# Side-chain variants of a minibinder against a DUF2808 domain-containing protein

The target is a bacterial DUF2808 domain-containing protein.

Target sequence: MARSTIRRLLAGAGTAAALLMGSALTGAPEQIAHAQGTPGLMEFRWDNDRDYRKLYYYQSSSIENDRSEWYLTLREKDRKTAILKLTVTVPDYFDSKLKPHRMRICRTSVGSMTSRSKCLEEIPAVIEVNKDQTEIVVFPDTPLPSDGDYSLHIKLFNPQGKRMYQFNALVQAPGDVPMSGYRGSWLIDVD

Starting binder sequence: QSAAYKANKEYLEQLLEKAEKGELSKDEKRFLLQLLRYFANNGESEEEVKEAKEDYEKYKKEFQ

This is the structural model for those sequences.
Amino acid sequence: MARSTIRRLLAGAGTAAALLMGSALTGAPEQIAHAQGTPGLMEFRWDNDRDYRKLYYYQSSSIENDRSEWYLTLREKDRKTAILKLTVTVPDYFDSKLKPHRMRICRTSVGSMTSRSKCLEEIPAVIEVNKDQTEIVVFPDTPLPSDGDYSLHIKLFNPQGKRMYQFNALVQAPGDVPMSGYRGSWLIDVD
Amino acid sequence: QSAAYKANKEYLEQLLEKAEKGELSKDEKRFLLQLLRYFANNGESEEEVKEAKEDYEKYKKEFQ
Repeated sequence: MARSTIRRLLAGAGTAAALLMGSALTGAPEQIAHAQGTPGLMEFRWDNDRDYRKLYYYQSSSIENDRSEWYLTLREKDRKTAILKLTVTVPDYFDSKLKPHRMRICRTSVGSMTSRSKCLEEIPAVIEVNKDQTEIVVFPDTPLPSDGDYSLHIKLFNPQGKRMYQFNALVQAPGDVPMSGYRGSWLIDVD
Repeated sequence: QSAAYKANKEYLEQLLEKAEKGELSKDEKRFLLQLLRYFANNGESEEEVKEAKEDYEKYKKEFQ
């Protein structure tokens, strides 16, 4: 049996889950992502807006009930840390079927107004959806690196209902307290 | 050593200590295996790589 050398492990696992939001370049409005990065400057804003940091997403169709592909992106600037676990919270009124086998984690070429997002490399991961479809949980096989842009790629049918659907990103990083930290929200408009 | 490498190593050491005490949560068992694979691929010394590989096989078996 290999001995395990248990040392005094004090390394104060720093917590630098600092929310140093860079700009999100985007099909989502770029200024909204920046505004999320400094919500404390907006003392007259609605309470809901103080908690949002908008993240870039791509959808191949915005039409309700349409077949679509979503890239829910965490850019290097959105993370600042490696990722051990990504949790995506899903609104309870979201009525589309979420199937783990139609999801993957990708290193992503982030699209623009003139080009779609693309999967450059599929990252091995375990992806789970809870029974109520209120959480998608992703465990990559090794920590996602702190650099680069990564997305949860989802093939689905858009929900019925012309409204915004807020999906929140929570990340557990190495050296954090044993709980996930908020990194931002994808505010997905369905037409 | 990058800051990411150092943070990963510090957290790995914390998880190994909890593993010896039988105190890992379900999620923490997954994180331990993720970090051991990371150091098996990226350890700075052959001893670190060897230890990571040995620990990976040990805990993969133990957690199944």

All structures are computed, and the effect of each swap is inferred from predictions rather than measured.

## 1. E13A/F31E

The first candidate alters two residues of the starting binder, which serves as the initial reference. E13, in helix 1, has no consistent partner, while F31, in helix 2, lies against target residues L84, K85, F139 and Q172. The candidate is predicted to bind far more weakly and is set aside. It cannot be placed reliably on the target. A carboxylate is probably costly beside leucine and phenylalanine, although the two swaps are not tested separately.

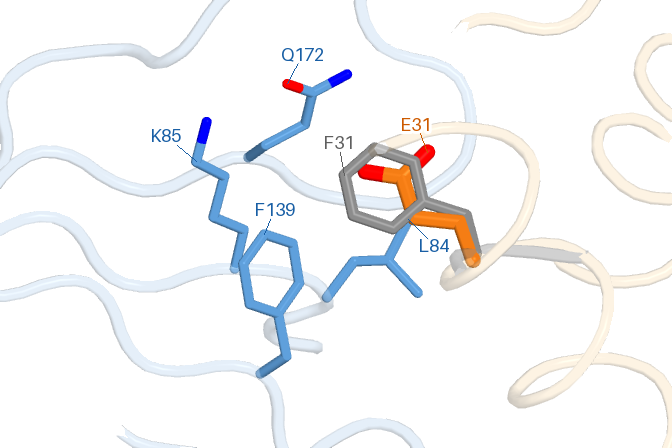
F31E overlaid on the reference pose, with the old side chain in gray, the new one in orange and target residues L84, K85, F139 and Q172 in blue. Only one of the repeated predictions is pictured each time, with dashes for its possible hydrogen bonds; some don't hold up in repeat predictions, and the text doesn't count them.

## 2. F31Y

This swap adds a hydroxyl to the binder ring that meets the target's L84, K85, F139 and Q172. The result is a better predicted binder and becomes the reference. Y31 keeps all four partners, while the binder repositions and its Q34 gains a hydrogen bond to the backbone of target P140. The benefit may come from this adjusted fit, since no hydrogen bond is seen for the hydroxyl itself.

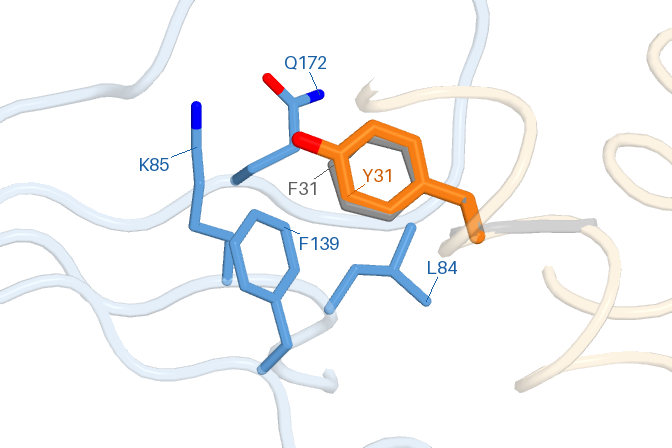
F31Y among target residues L84, K85, F139 and Q172.

## 3. Y11E/Y31F

Binder Y11, which reaches from helix 1 to the target's L84, P174 and G175, becomes glutamate, and position 31 returns to phenylalanine. Predicted binding is much weaker, and neither swap is kept. No dependable arrangement of the complex emerges. Because this candidate differs from the starting sequence only by Y11E, the glutamate is the likely cause, perhaps because it brings a charge to a largely nonpolar patch.

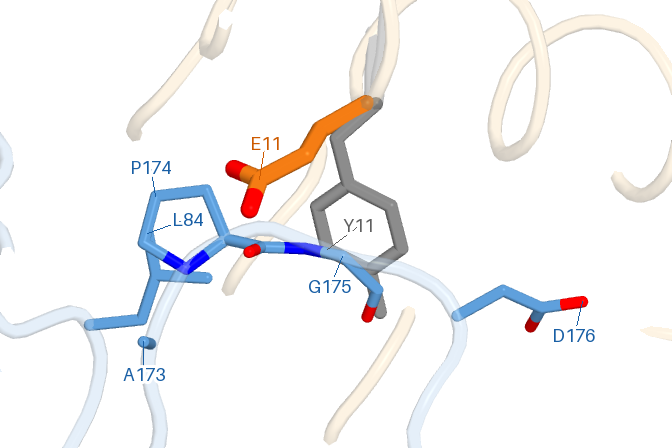
Y11E overlaid on the reference pose, near target residues L84, P174 and G175.

## 4. Q34Y

In helix 2, binder Q34 hydrogen-bonds to the backbone of target L84 and P140 and also touches D141. With tyrosine in its place, the candidate is a far poorer predicted binder, so glutamine stays. The prediction does not settle on a binding mode. A bulky, rigid ring plausibly cannot fit where the slender glutamine approaches the target's main chain.

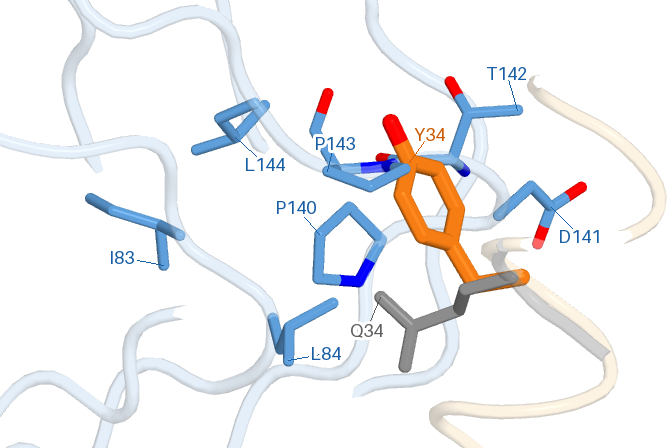
Q34Y overlaid on the reference pose, beside target residues L84, P140, D141 and P143.

## 5. A4D/Y31F

Binder A4, near the start of helix 1, only grazes target S146. It becomes aspartate, while Y31, set against the target's L84, K85, F139 and Q172, reverts to phenylalanine. This candidate is predicted to bind far more tightly, and both swaps pass into the new reference.

The binder adjusts its position, with F31 keeping the same partners. D4 now hydrogen-bonds to both the backbone and the side chain of target S146. As A4D is the only difference from the starting sequence, the gain can be assigned to it. The short carboxylate appears to fasten the end of helix 1 to a target loop, outweighing any repulsion from the target's nearby D147.

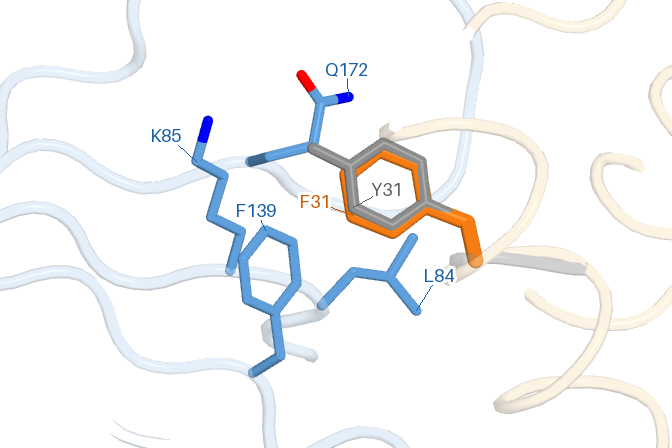
Y31F with target residues L84, K85, F139 and Q172, the previous binder superposed on the new pose.

## 6. Q14E

Glutamate replaces binder Q14, a helix 1 residue in marginal contact with target D176. Predicted binding is essentially unchanged, and the reference stands. E14 sits close to the like charge of that aspartate, but water may screen the repulsion at the edge of the interface.

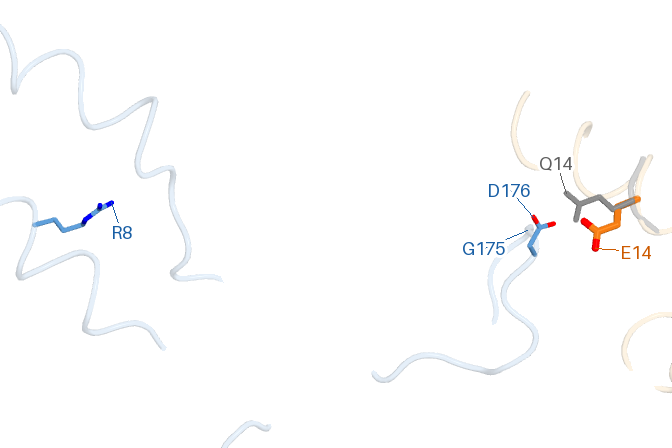
Q14E near target residues R8, G175 and D176.

## 7. Q34T

Here the short, branched threonine replaces binder Q34, which bonds to the target backbone at L84 and P140. The candidate is neither a better nor a poorer predicted binder and is not adopted. The binder moves, and T34 rests against target T142 and P143 without the former hydrogen bonds. Those bonds therefore seem dispensable when a compact side chain can find other contacts.

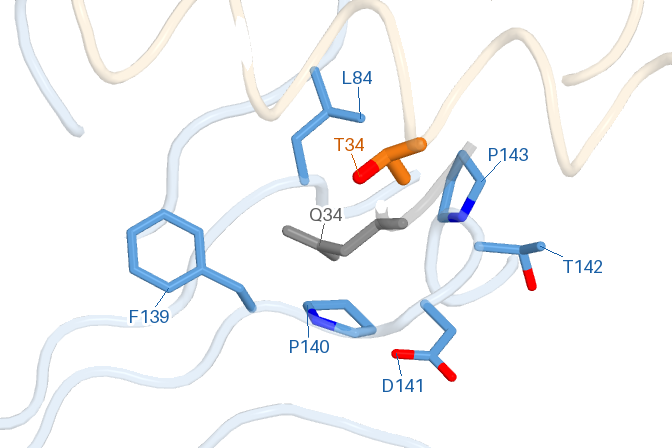
Q34T beside target residues L84, P140, T142 and P143.

## 8. Q34R/R37L

Two binder residues one turn apart in helix 2 change together. Q34 bonds to the main chain of target L84 and P140, and R37 to that of target D141. The candidate is predicted to bind much more weakly and is dropped. R34 keeps the bond to target P140 and touches F139 and D141, but loses L84. Binder L37, whose side chain cannot hydrogen-bond, meets target T142 instead of D141. Either loss could contribute.

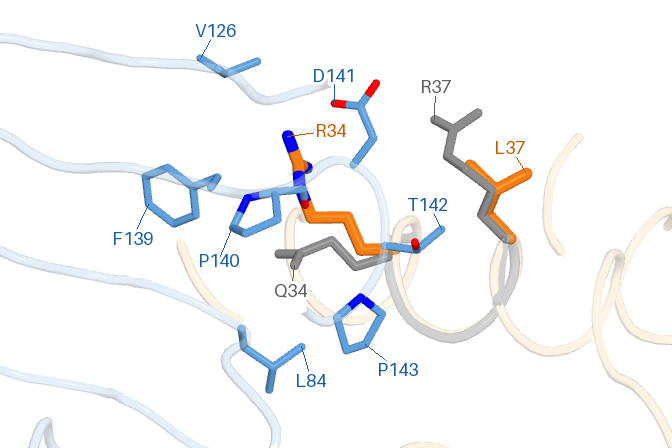
Q34R/R37L with target residues L84, F139, P140, D141 and T142.

## 9. D4T/Q34N

Threonine replaces binder D4, the partner of target S146, and asparagine shortens binder Q34, the partner of target L84 and P140. A far poorer predicted binder results, leaving the reference in place. Its position on the target is uncertain. Threonine may be unable to reproduce the carboxylate's hydrogen bonds, and the shorter amide may fall short of the target backbone, but the share of each swap is unknown.

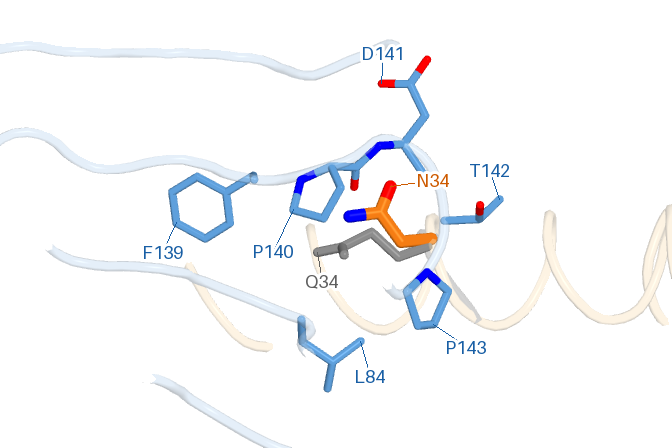
Q34N overlaid on the reference pose, near target residues L84, P140 and D141.

## 10. F31N

A small amide takes the place of binder F31, the ring that contacts target L84, K85, F139 and Q172. The candidate is predicted to bind more weakly, so phenylalanine is retained. N31 still touches target L84 and forms a hydrogen bond with Q172, but no longer reaches K85 or F139. The binder resettles, bringing its Q34 against target F139. These new contacts apparently do not repay the loss of a broad aromatic surface.

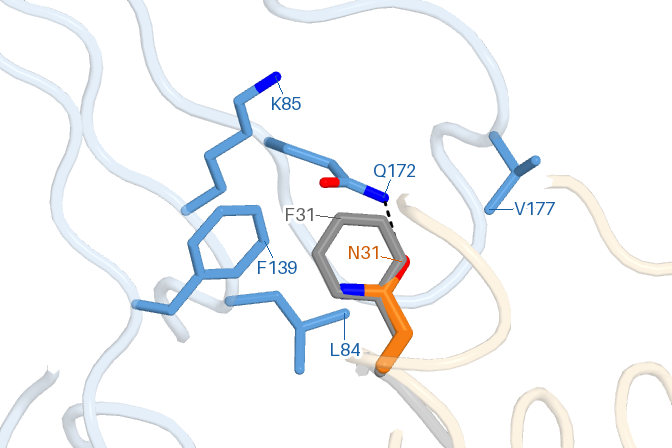
F31N among target residues L84, K85, F139, Q172 and V177.

## 11. E13L

Binder E13, which makes no lasting contact from helix 1, becomes leucine. The candidate is predicted to bind about as tightly as the reference, which is kept. In a somewhat altered orientation, L13 meets R7 and L10 near the target's N-terminus, and binder E51 touches target T5. These contacts lie outside the main site and seem to add little.

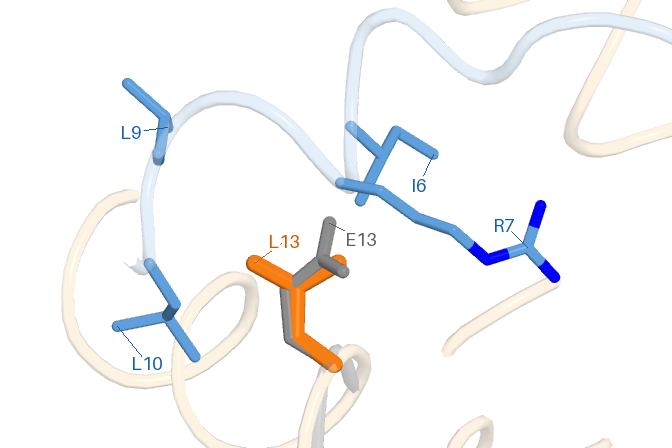
E13L with target residues I6, R7, L9 and L10, the previous binder superposed on the new pose.

## 12. Q34K

Lysine replaces binder Q34, exchanging the neutral amide that bonds to target L84 and P140 for a longer, positively charged side chain. Predicted binding weakens sharply, and the swap is discarded. No trustworthy placement is found. Together with the tyrosine and threonine results, this suggests a confined site that tolerates a smaller neutral residue but resists extra bulk or a partly buried charge.

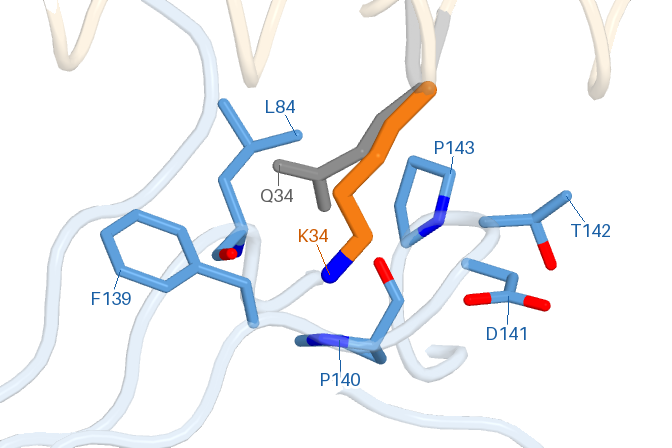
Q34K overlaid on the reference pose, beside target residues L84, P140 and D141.

## 13. F31H/Y38Q

This candidate makes two aromatic positions in helix 2 more polar. Binder F31 contacts target L84, K85, F139 and Q172, while binder Y38 covers target T142 and P143. It is a much poorer predicted binder and goes no further. The modelled complex is too uncertain to show new contacts. Reduced nonpolar surface at two points along the helix is a reasonable explanation, though neither swap is examined alone.

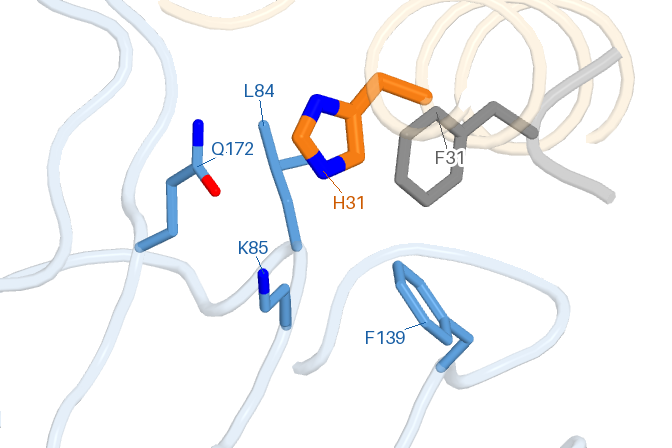
F31H among target residues L84, K85, F139 and Q172.

## 14. E20R

The charge is reversed at binder E20, a helix 1 residue with no regular partner on the target. This makes no appreciable difference to predicted binding, and the reference is unchanged. R20 likewise finds no stable contact, as expected of a side chain that mainly faces solvent.

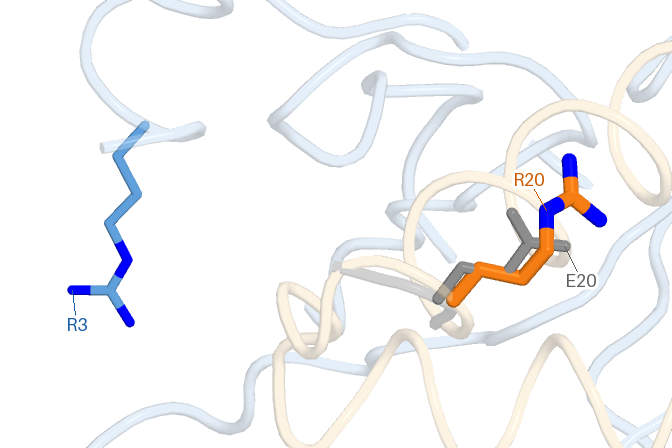
E20R shown with target residue R3.

## 15. E10M

Methionine replaces binder E10, another helix 1 glutamate that does not consistently engage the target. Predicted binding stays level, and the swap is not carried forward. Although the binder's placement changes, M10 gains no persistent partner. Added hydrophobic surface presumably offers little when there is nothing to bury it against.

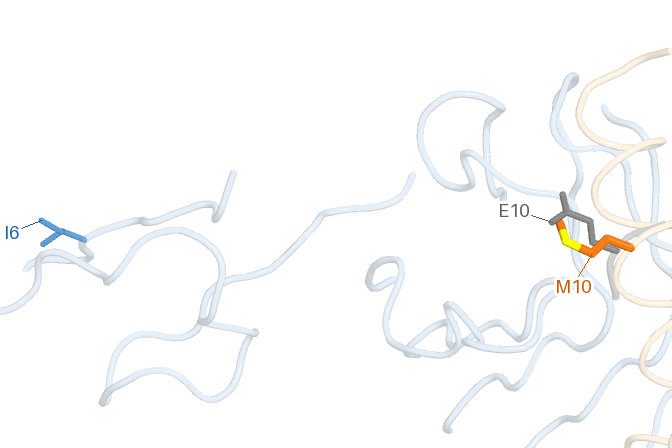
E10M shown with target residue I6.

## 16. R30I/Q34Y

Binder R30, in helix 2, forms a salt bridge with target E128 and leans on F139. It becomes isoleucine, while tyrosine replaces the backbone-binding Q34 of the same helix. The pair is predicted to bind far more weakly and is rejected. No well-defined complex is obtained. Since Q34Y alone has a similar effect in candidate 4, this result says little about the value of the salt bridge.

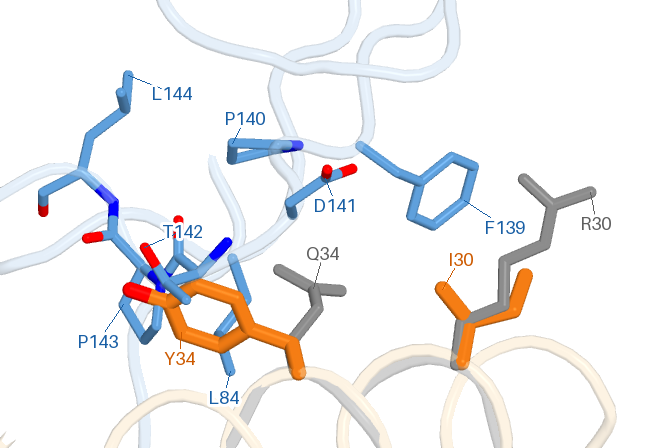
R30I/Q34Y overlaid on the reference pose, near target residues L84, F139, P140 and D141.

## 17. D27Y/R30I

In helix 2, binder D27 pairs with target K85 and binder R30 with target E128, and both touch target F139. Replacing them with tyrosine and isoleucine gives a far poorer predicted binder, so both charges are retained. The binder is modelled in a different orientation altogether. Y27 lies against target W46, M164, Q166 and L187, with a backbone hydrogen bond to Q166, which I30 also touches. The two salt bridges may jointly help to align helix 2, but their separate contributions are unresolved.

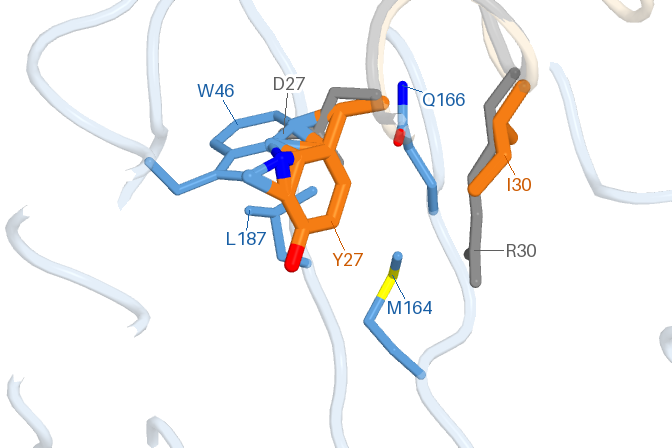
D27Y/R30I with target residues W46, M164, Q166 and L187, the previous binder superposed on the new pose.

## 18. N8F/Y11A

These swaps move an aromatic ring one turn along helix 1. Binder N8 only brushes target A82, P143 and P174, whereas binder Y11 rests on target L84, P174 and G175. Predicted binding is comparable to that of the reference, which remains in place.

F8 now sits firmly against target A82, P143 and P174, and A11 keeps only P174. As the binder moves, its A7, E28 and F31 gain contacts with target P174, P178 and V177, respectively. Its D27, Q34 and L35 lose contacts with target F139, D141 and L84, respectively. The new ring may compensate for the old one, although the paired swaps cannot establish this.

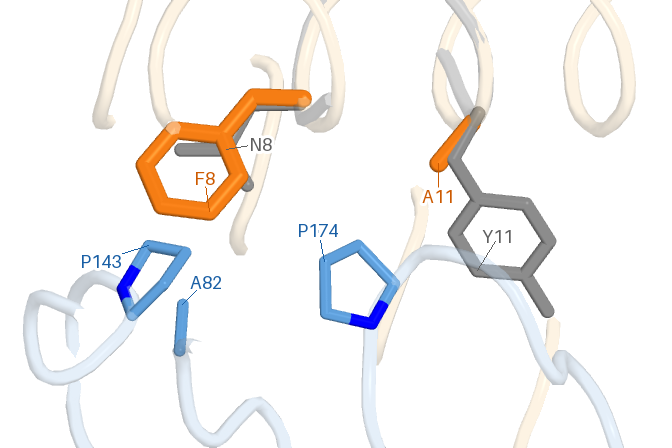
N8F/Y11A with target residues A82, P143 and P174, the previous binder superposed on the new pose.

## The resulting design and the target's preferences

Candidate 5 is the best of the series. It differs from the starting design only by A4D and is predicted to bind far more tightly, with a confidently modelled interface.

Final binder sequence: QSADYKANKEYLEQLLEKAEKGELSKDEKRFLLQLLRYFANNGESEEEVKEAKEDYEKYKKEFQ

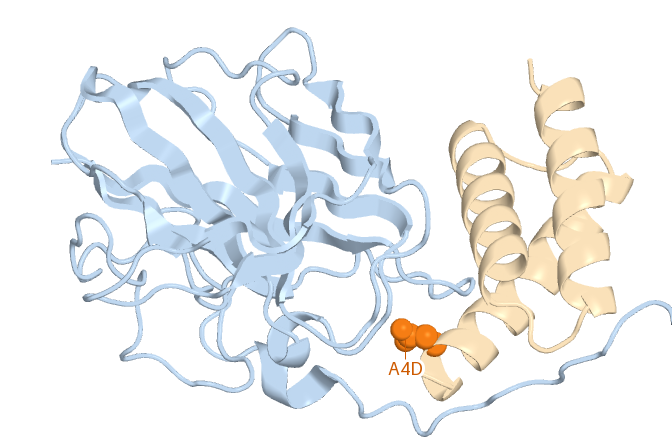
The whole final complex, with the target in pale blue, the binder in pale orange and the side chain changed by A4D as orange spheres.

The predictions favor a binder whose helix 2 carries most of the interface. Position 31 is best served by phenylalanine or tyrosine against target L84, K85, F139 and Q172. Asparagine is poorer there, and glutamate and histidine appear only in much poorer double swaps. Position 34 suits glutamine, which bonds to the target backbone, and accepts threonine, whereas tyrosine and lysine are strongly disfavored. Arginine and asparagine at that position also fare badly, though only alongside other swaps.

Around this center, the favored design pairs binder D27 and R30 with target K85 and E128. Binder L35 meets target L84, binder R37 bonds to the backbone of target D141, and binder Y38 covers target T142 and P143. None of these binder residues is changed alone, so their individual importance is less certain.

On helix 1, the predictions favor aspartate at position 4, hydrogen-bonded to target S146, and an aromatic ring near target P174, supplied from position 11 or perhaps position 8. Single swaps at binder positions 10, 13, 14 and 20 make little difference. The changes to avoid, according to the predictions, are a negative charge facing the nonpolar surface around target L84, extra bulk or positive charge at binder position 34, and the removal of both helix 2 salt bridges at once.